Biochemist: The target is a bacterial MqsA family antitoxin from a type II toxin-antitoxin system.

Target sequence: MSKKKRCAICGGVKKKSIQTVDRHWGDKLLIFEDVPVEVCTECGEVWLCPETVETMEKVVKSGRAPEKTIPIPVWSMKKHLQPV

Starting binder: VSGLSYEEGRAAVAEFIDENSYIPASPQSPEIIERMAKNISADLIDEFGDDKALEYGAEIFDEAAERYESFRDHNREVARIIREERRAYLAAN

Folding the sequences together gives this model.
């Protein structure tokens, strides 16, 4: 890595990290653990390189079973919003 | 990238984009996408010094939109704005 580049949003310095990334993928919500990312130290935005994006796409399209699944709580706001 | 073949210029721009991690992990507002794309365009001019870098950058983002379903709309919009920036660059130079 010859030269750091700045965050494309705020110009802050980015640092490498490993994070969990969640994505809406069509009508699904997918979670990717252990993703190499760069995080802006000023605004906190999380950035992916094309290679990482390509790998994520290939894994999803491969049809390979995920390592795990988790239940997610769901609320219906019809029960919680006040009538106008 | 003037003075390089098309293949060499595309490869150089592609490597630069790859090294800079320009794809946000989260959805972004239209205003933020525009700011990002303008900053990416400025980075390409700063690194390569000519409008061909913008042409290649736009092509790379369009190709990413064709390949990656999850990021399609984002990459299309970035490519569109880079082309607008190239037009502005050519008009000013």

Structural biologist: All the structures and binding outcomes here are computational predictions, and none has been measured.

Biochemist: What does F71L do? The binder's F71, in a loop, rests against the target's R23, L48 and V53.

Structural biologist: It is predicted to be neutral, so the starting design remains the running best. Leucine only grazes target R23 and V53, which suggests that the ring's packing is dispensable.

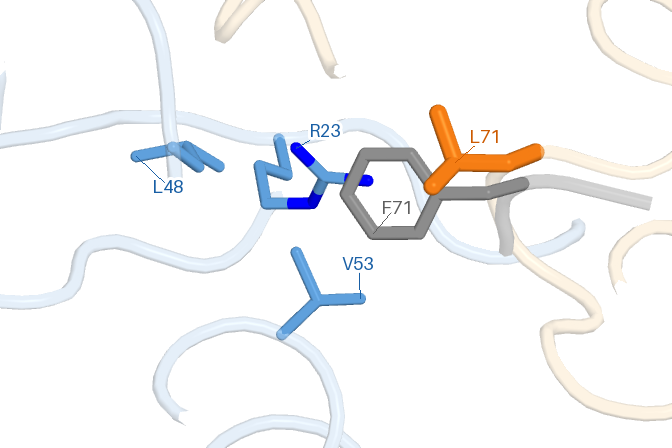
F71L beside target R23, L48 and V53, with the old side chain gray, the new one orange and target residues blue. The close-ups each come from a single predicted structure, whose polar contacts are dashed; the text counts only contacts that most of the models share.

Biochemist: And S21H? This loop serine hydrogen-bonds to target E38 and touches W47 and C49.

Structural biologist: Predicted binding is unchanged, and serine stays. Histidine keeps the bond to target E38 and the C49 contact, but exchanges W47 for K4, apparently an even trade.

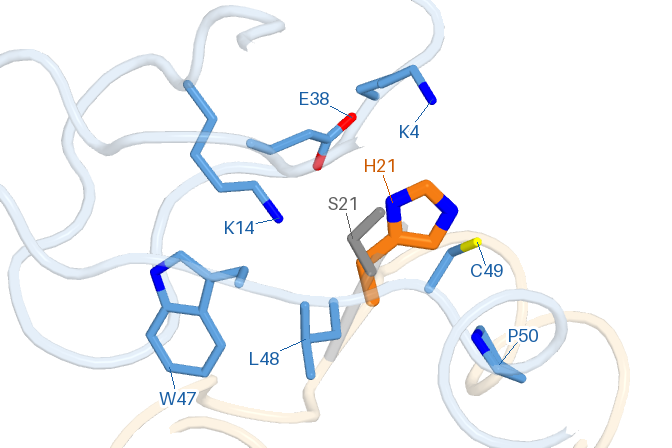
S21H with target residues including K4, E38, W47 and C49.

Biochemist: Take F16S with N39W. F16, in the binder's first helix, touches target K5. N39, in the second, lies against target A8 and hydrogen-bonds to its backbone.

Structural biologist: This mutant scores below the running best. Serine makes no lasting contact, while tryptophan meets target R6, A8 and G11 without the hydrogen bond. Either edit could be responsible.

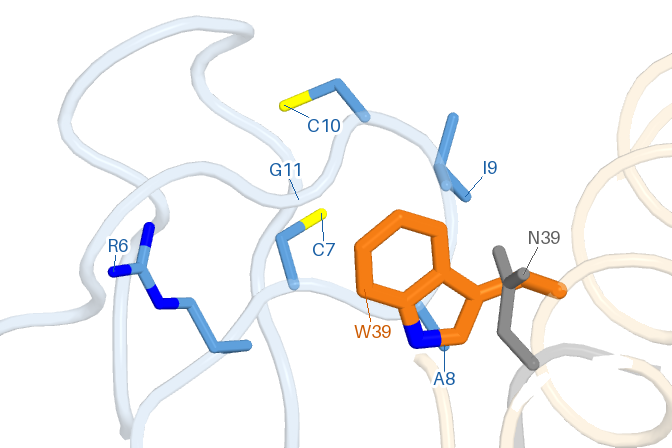
N39W beside the target stretch from R6 to G11.

Biochemist: What about N39L alone, replacing that same partner of target A8?

Structural biologist: It is predicted to be deleterious, and the binder cannot be placed reliably. Leucine is about the size of asparagine but has no amide, so the hydrogen bond to the target backbone probably matters.

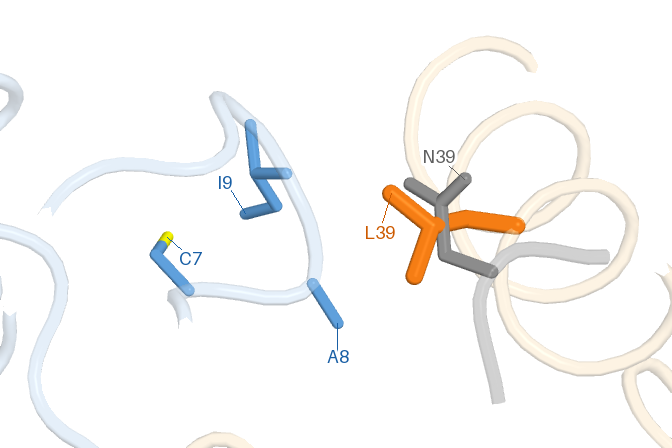
N39L near target C7, A8 and I9.

Biochemist: How does F71S fare, at the ring touching target R23, L48 and V53?

Structural biologist: It scores level with the running best and is not kept. Serine merely brushes the target, while binder S70 gains a hydrogen bond to target E57. Neighbors in the loop may compensate for the missing ring.

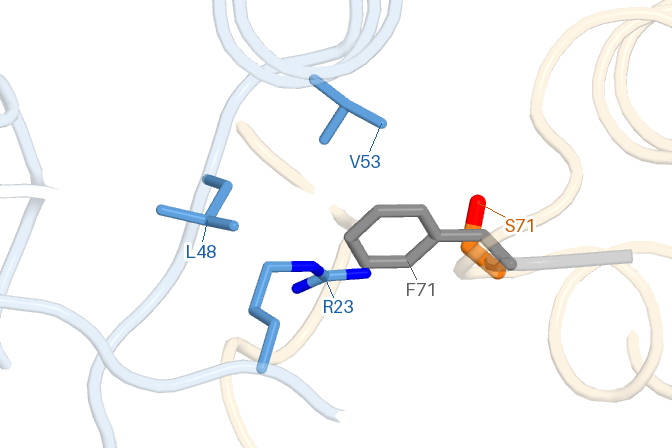
F71S with target R23, L48 and V53.

Biochemist: E69R reverses the charge of a binder loop glutamate close to the target's similarly charged E57. What follows?

Structural biologist: No change in affinity is expected, so glutamate stays. Arginine hardly reaches target E57 and forms no salt bridge. Any original repulsion was probably mild.

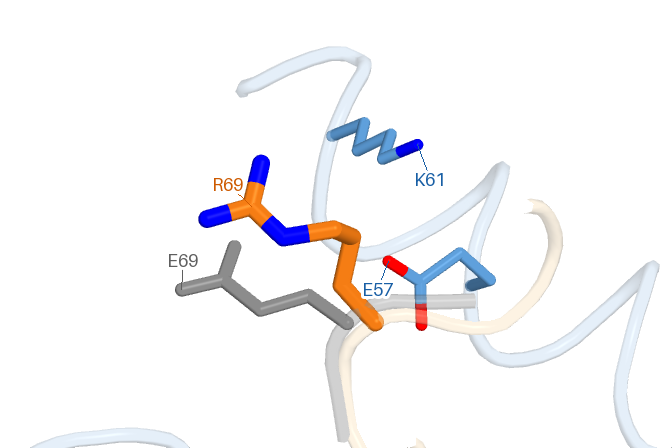
E69R near target E57 and K61.

Biochemist: Consider S21F with Q28Y. These binder loop residues hydrogen-bond to target E38 and E45, respectively.

Structural biologist: The pair is computed to be unfavorable, with no dependable bound arrangement. Lost hydrogen bonds or added bulk could be the cause, but the two edits cannot be separated here.

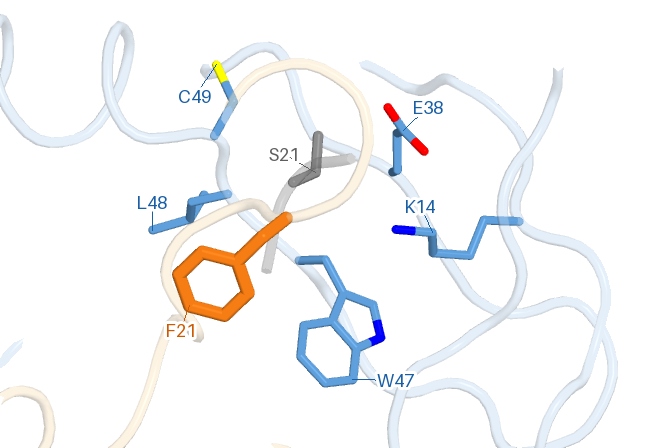
S21F laid onto the earlier design's pose, with target K14, E38, W47, L48 and C49.

Biochemist: And S26Y, where a binder loop serine only skims target R23 and E45?

Structural biologist: Predicted binding is improved, and this mutant becomes the running best. Tyrosine lies against target V21, D22 and V46 and hydrogen-bonds to D22. It likely helps by covering nonpolar surface that serine could not reach while also satisfying a polar partner.

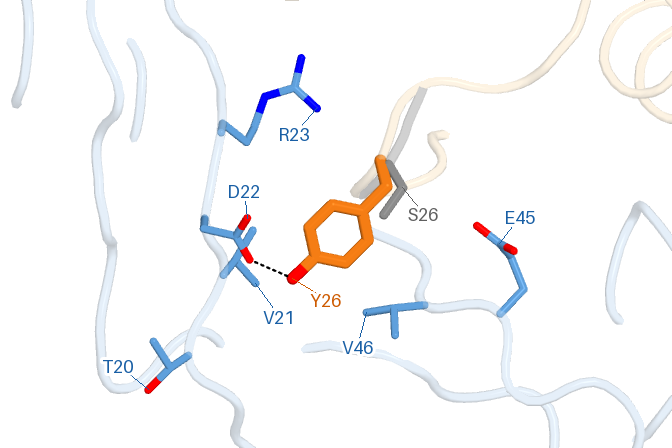
S26Y among target T20, V21, D22, R23, E45 and V46.

Biochemist: What about Y68R? That binder loop tyrosine leans on V53, E54 and E57 in a target helix.

Structural biologist: The edit is predicted to be neutral and is left behind. Arginine still touches target V53 and E57 and forms a salt bridge with E54, so charge pairing may simply substitute for the ring's packing.

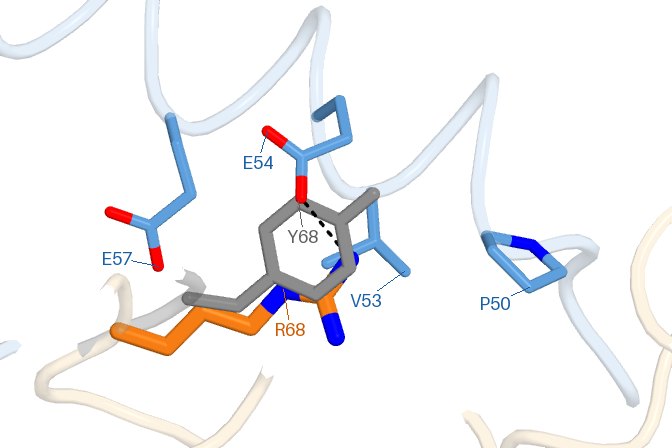
Y68R against target P50, V53, E54 and E57.

Biochemist: How about I23T? The binder's loop residue I23 pairs backbone to backbone with target L48 and contacts L48, P50 and V53.

Structural biologist: It is predicted to be beneficial and joins S26Y in the running best. Threonine retains the backbone bond and the contact with target V53, while binder R35 shifts from hydrogen bonding to packing at target I9. These contacts do not readily explain the gain.

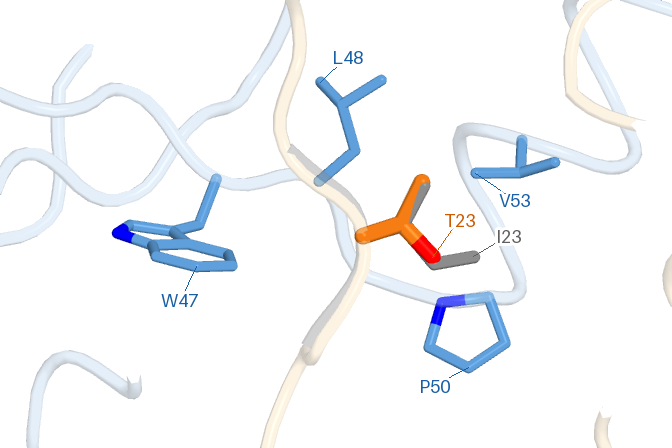
I23T beside target W47, L48, P50 and V53.

Biochemist: Suppose F16I comes with I32Y. Binder F16 now just grazes target K3, and I32, in the second helix, sits against target I9.

Structural biologist: Predicted binding is greatly reduced. I16 has no stable contact, Y32 still meets target I9, and binder Y26 loses target V46. Such modest changes leave the size of the drop unexplained, and this mutant alone cannot divide the blame.

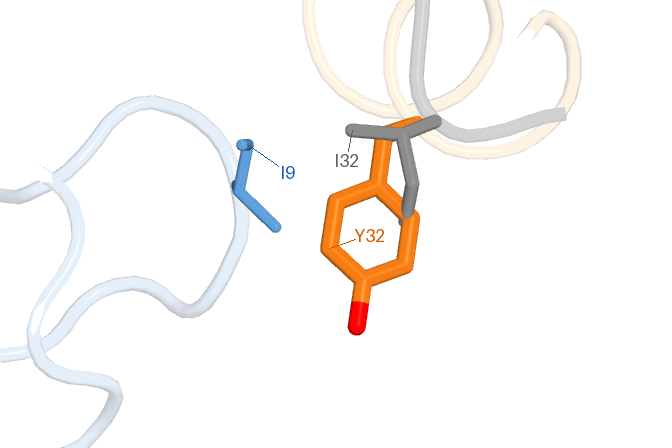
I32Y beside target I9.

Biochemist: What does A25S do? This loop alanine nestles against target V46 and L48, and its backbone hydrogen-bonds to target R23 and V46.

Structural biologist: It is expected to reduce affinity sharply, and no trustworthy placement emerges. A hydroxyl probably fits poorly in this close, nonpolar spot and may disturb the backbone pairing.

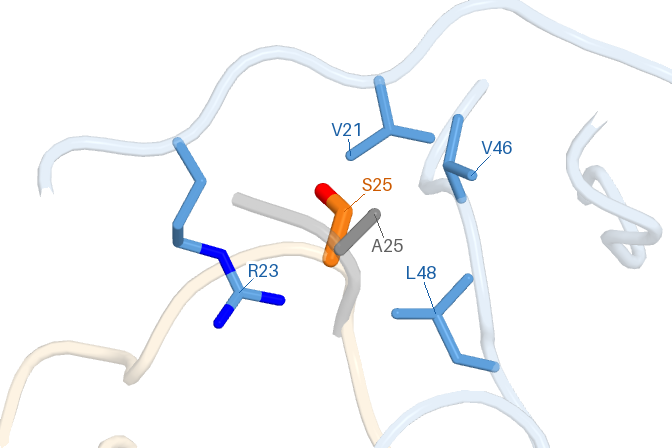
A25S among target V21, R23, V46 and L48.

Biochemist: And I32Y by itself, at the contact with target I9?

Structural biologist: It is computed to be unfavorable. Tyrosine keeps that contact, but binder Y26 again loses target V46, so the larger ring may shift the nearby loop. The steeper fall of the double mutant suggests that F16I adds a cost there.

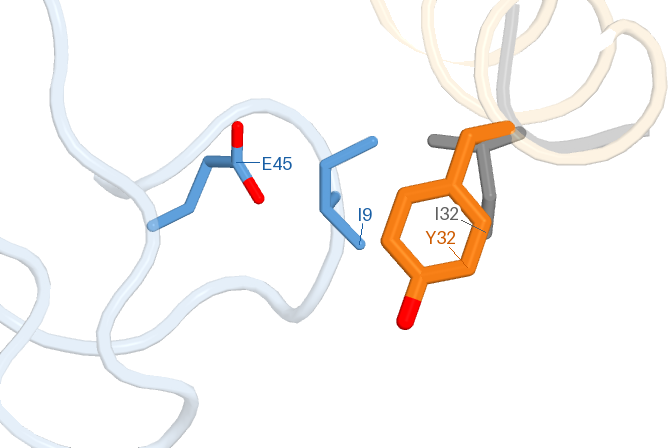
I32Y with target I9.

Biochemist: F71Y adds a hydroxyl to the binder ring facing target R23, L48 and V53. Does it matter?

Structural biologist: Predicted binding is unchanged, so phenylalanine stays. Tyrosine hydrogen-bonds to target R23 and touches R23 and V53, but loses L48. Since leucine and serine are also neutral, this position seems tolerant.

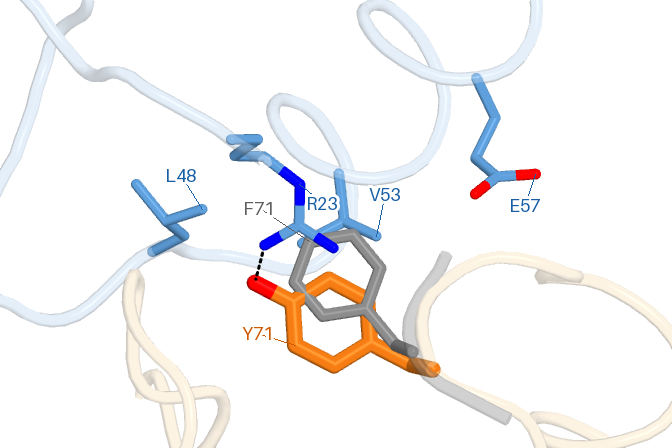
F71Y near target R23, L48, V53 and E57.

Biochemist: What of Q28D with M36L? Binder Q28 hydrogen-bonds to target E45, and M36, in the second helix, contacts target A8 and W47.

Structural biologist: Together they are predicted to be neutral, and neither is kept. Aspartate has no persistent partner, leucine touches target I9 and W47, and hydrogen bonds are both gained and lost nearby. Opposing effects could be cancelling.

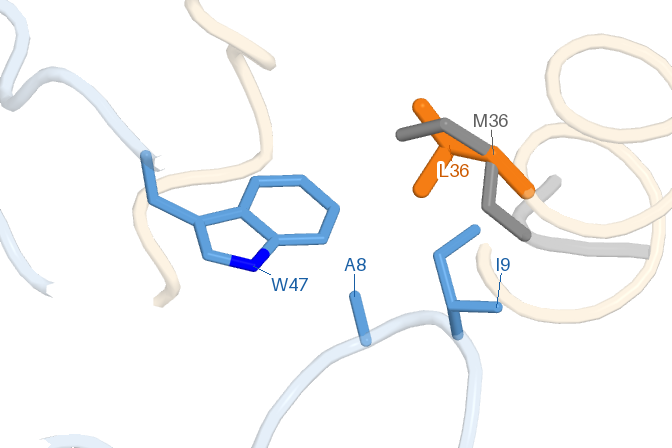
M36L beside target A8, I9 and W47.

Biochemist: And D18H? This aspartate in the binder's first helix rests on target P50.

Structural biologist: The mutant scores about even with the running best, which stands. Histidine keeps target P50 and adds a hydrogen bond to E51, perhaps worth little in competition with water.

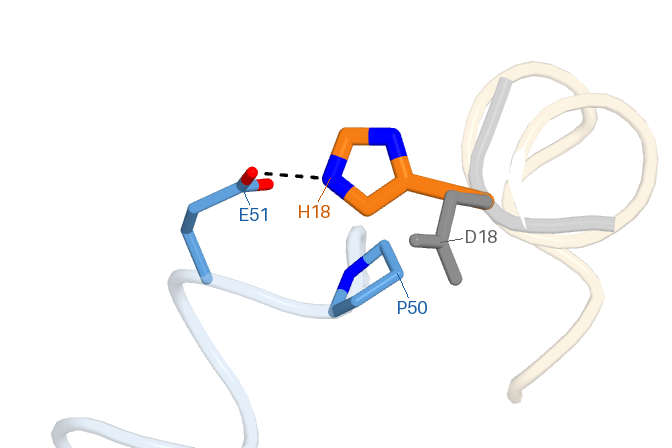
D18H with target P50 and E51.

Biochemist: How does S21F do with M36I? Binder S21 currently hydrogen-bonds to target E38 and touches C49, while binder M36 meets target A8 and W47.

Structural biologist: The pair is expected to enhance affinity, and both edits enter the running best. Phenylalanine spreads over target V37, E38, W47, L48 and C49, with its backbone bonding to K14. Isoleucine touches target A8, I9 and W47. Fuller nonpolar packing around W47 is a plausible reason, though neither edit is isolated. S21F also appeared in the unfavorable pair with Q28Y, so its partner edit or the surrounding sequence seems to matter.

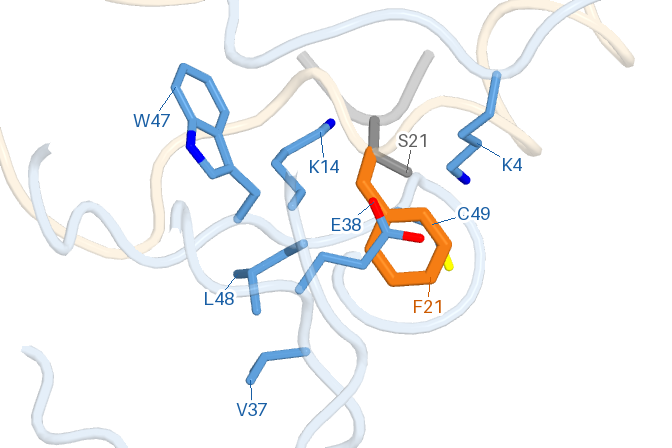
S21F with target residues including K14, V37, E38, W47, L48 and C49.

Biochemist: Consider D43N with E47L, both in the binder's second helix. D43 lies against target K5, which E47 scarcely reaches.

Structural biologist: Predicted binding is reduced, so neither is kept. Asparagine only brushes target K3, leucine has no steady partner, and binder F16 and N20 lose their packing against target K5. Removing negative charge beside these lysines is a likely cause, though each edit's share is unknown.

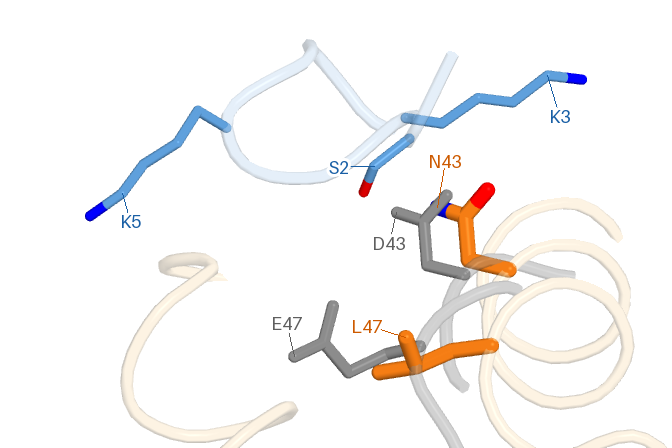
D43N and E47L near target S2, K3 and K5.

Biochemist: What about F21Y, at the binder ring covering target V37, E38, W47, L48 and C49?

Structural biologist: It is predicted to be neutral, and phenylalanine stays. Tyrosine makes the same contacts, including the backbone bond to target K14, so the hydroxyl appears to be accommodated without adding anything.

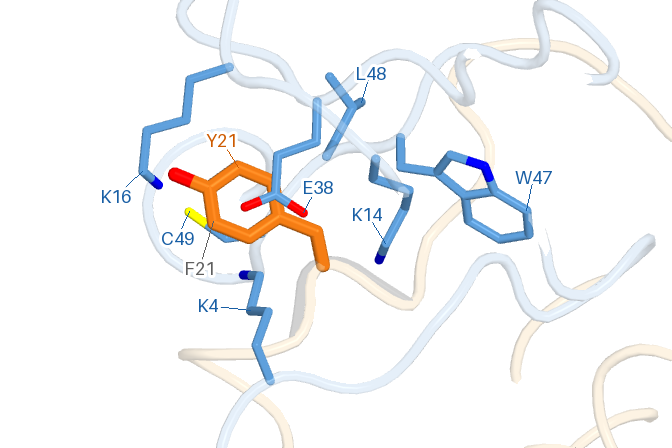
F21Y with target residues including K14, E38, W47, L48 and C49.

Biochemist: Which design is best overall?

Structural biologist: The one carrying S21F, I23T, S26Y and M36I. Its predicted binding is far better than that of the starting design, and its interface is modelled with confidence.

Final binder: VSGLSYEEGRAAVAEFIDENFYTPAYPQSPEIIERIAKNISADLIDEFGDDKALEYGAEIFDEAAERYESFRDHNREVARIIREERRAYLAAN

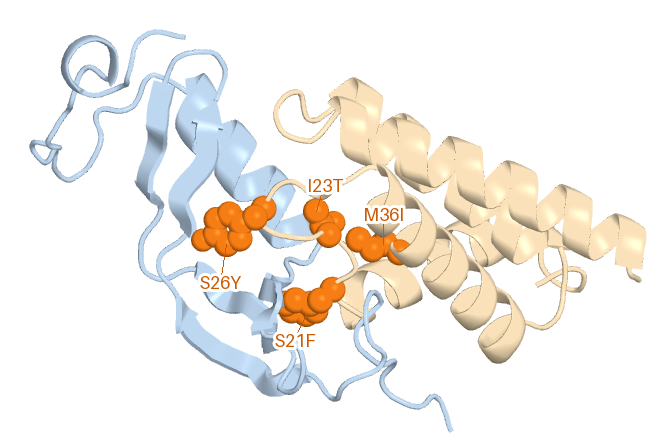
The whole final complex, with the target pale blue, the binder pale orange and side chains that differ from the start as orange spheres.

Biochemist: So what does this target want from a binder?

Structural biologist: The predictions favor an interface built on binder loop residues 21 to 26, with the backbones of T23 and A25 paired to target L48 and V46. They favor threonine over isoleucine at 23, a small nonpolar alanine at 25, and a tyrosine at 26 reaching target V21, D22 and V46. An aromatic ring at 21, together with isoleucine at 36, suits the surface around target W47.

In the binder's second helix, they favor isoleucine at 32 against target I9, asparagine at 39 bonding to the backbone of target A8, and retaining the acidic pair D43 and E47 near target K5. Binder positions 18, 68, 69 and 71 tolerate the substitutions tried, and a new hydrogen bond or salt bridge there brings no predicted gain.

The edits to avoid are A25S above all, then I32Y and N39L. Replacing binder F16 or introducing Q28Y or N39W also calls for caution, although those edits appear only in pairs.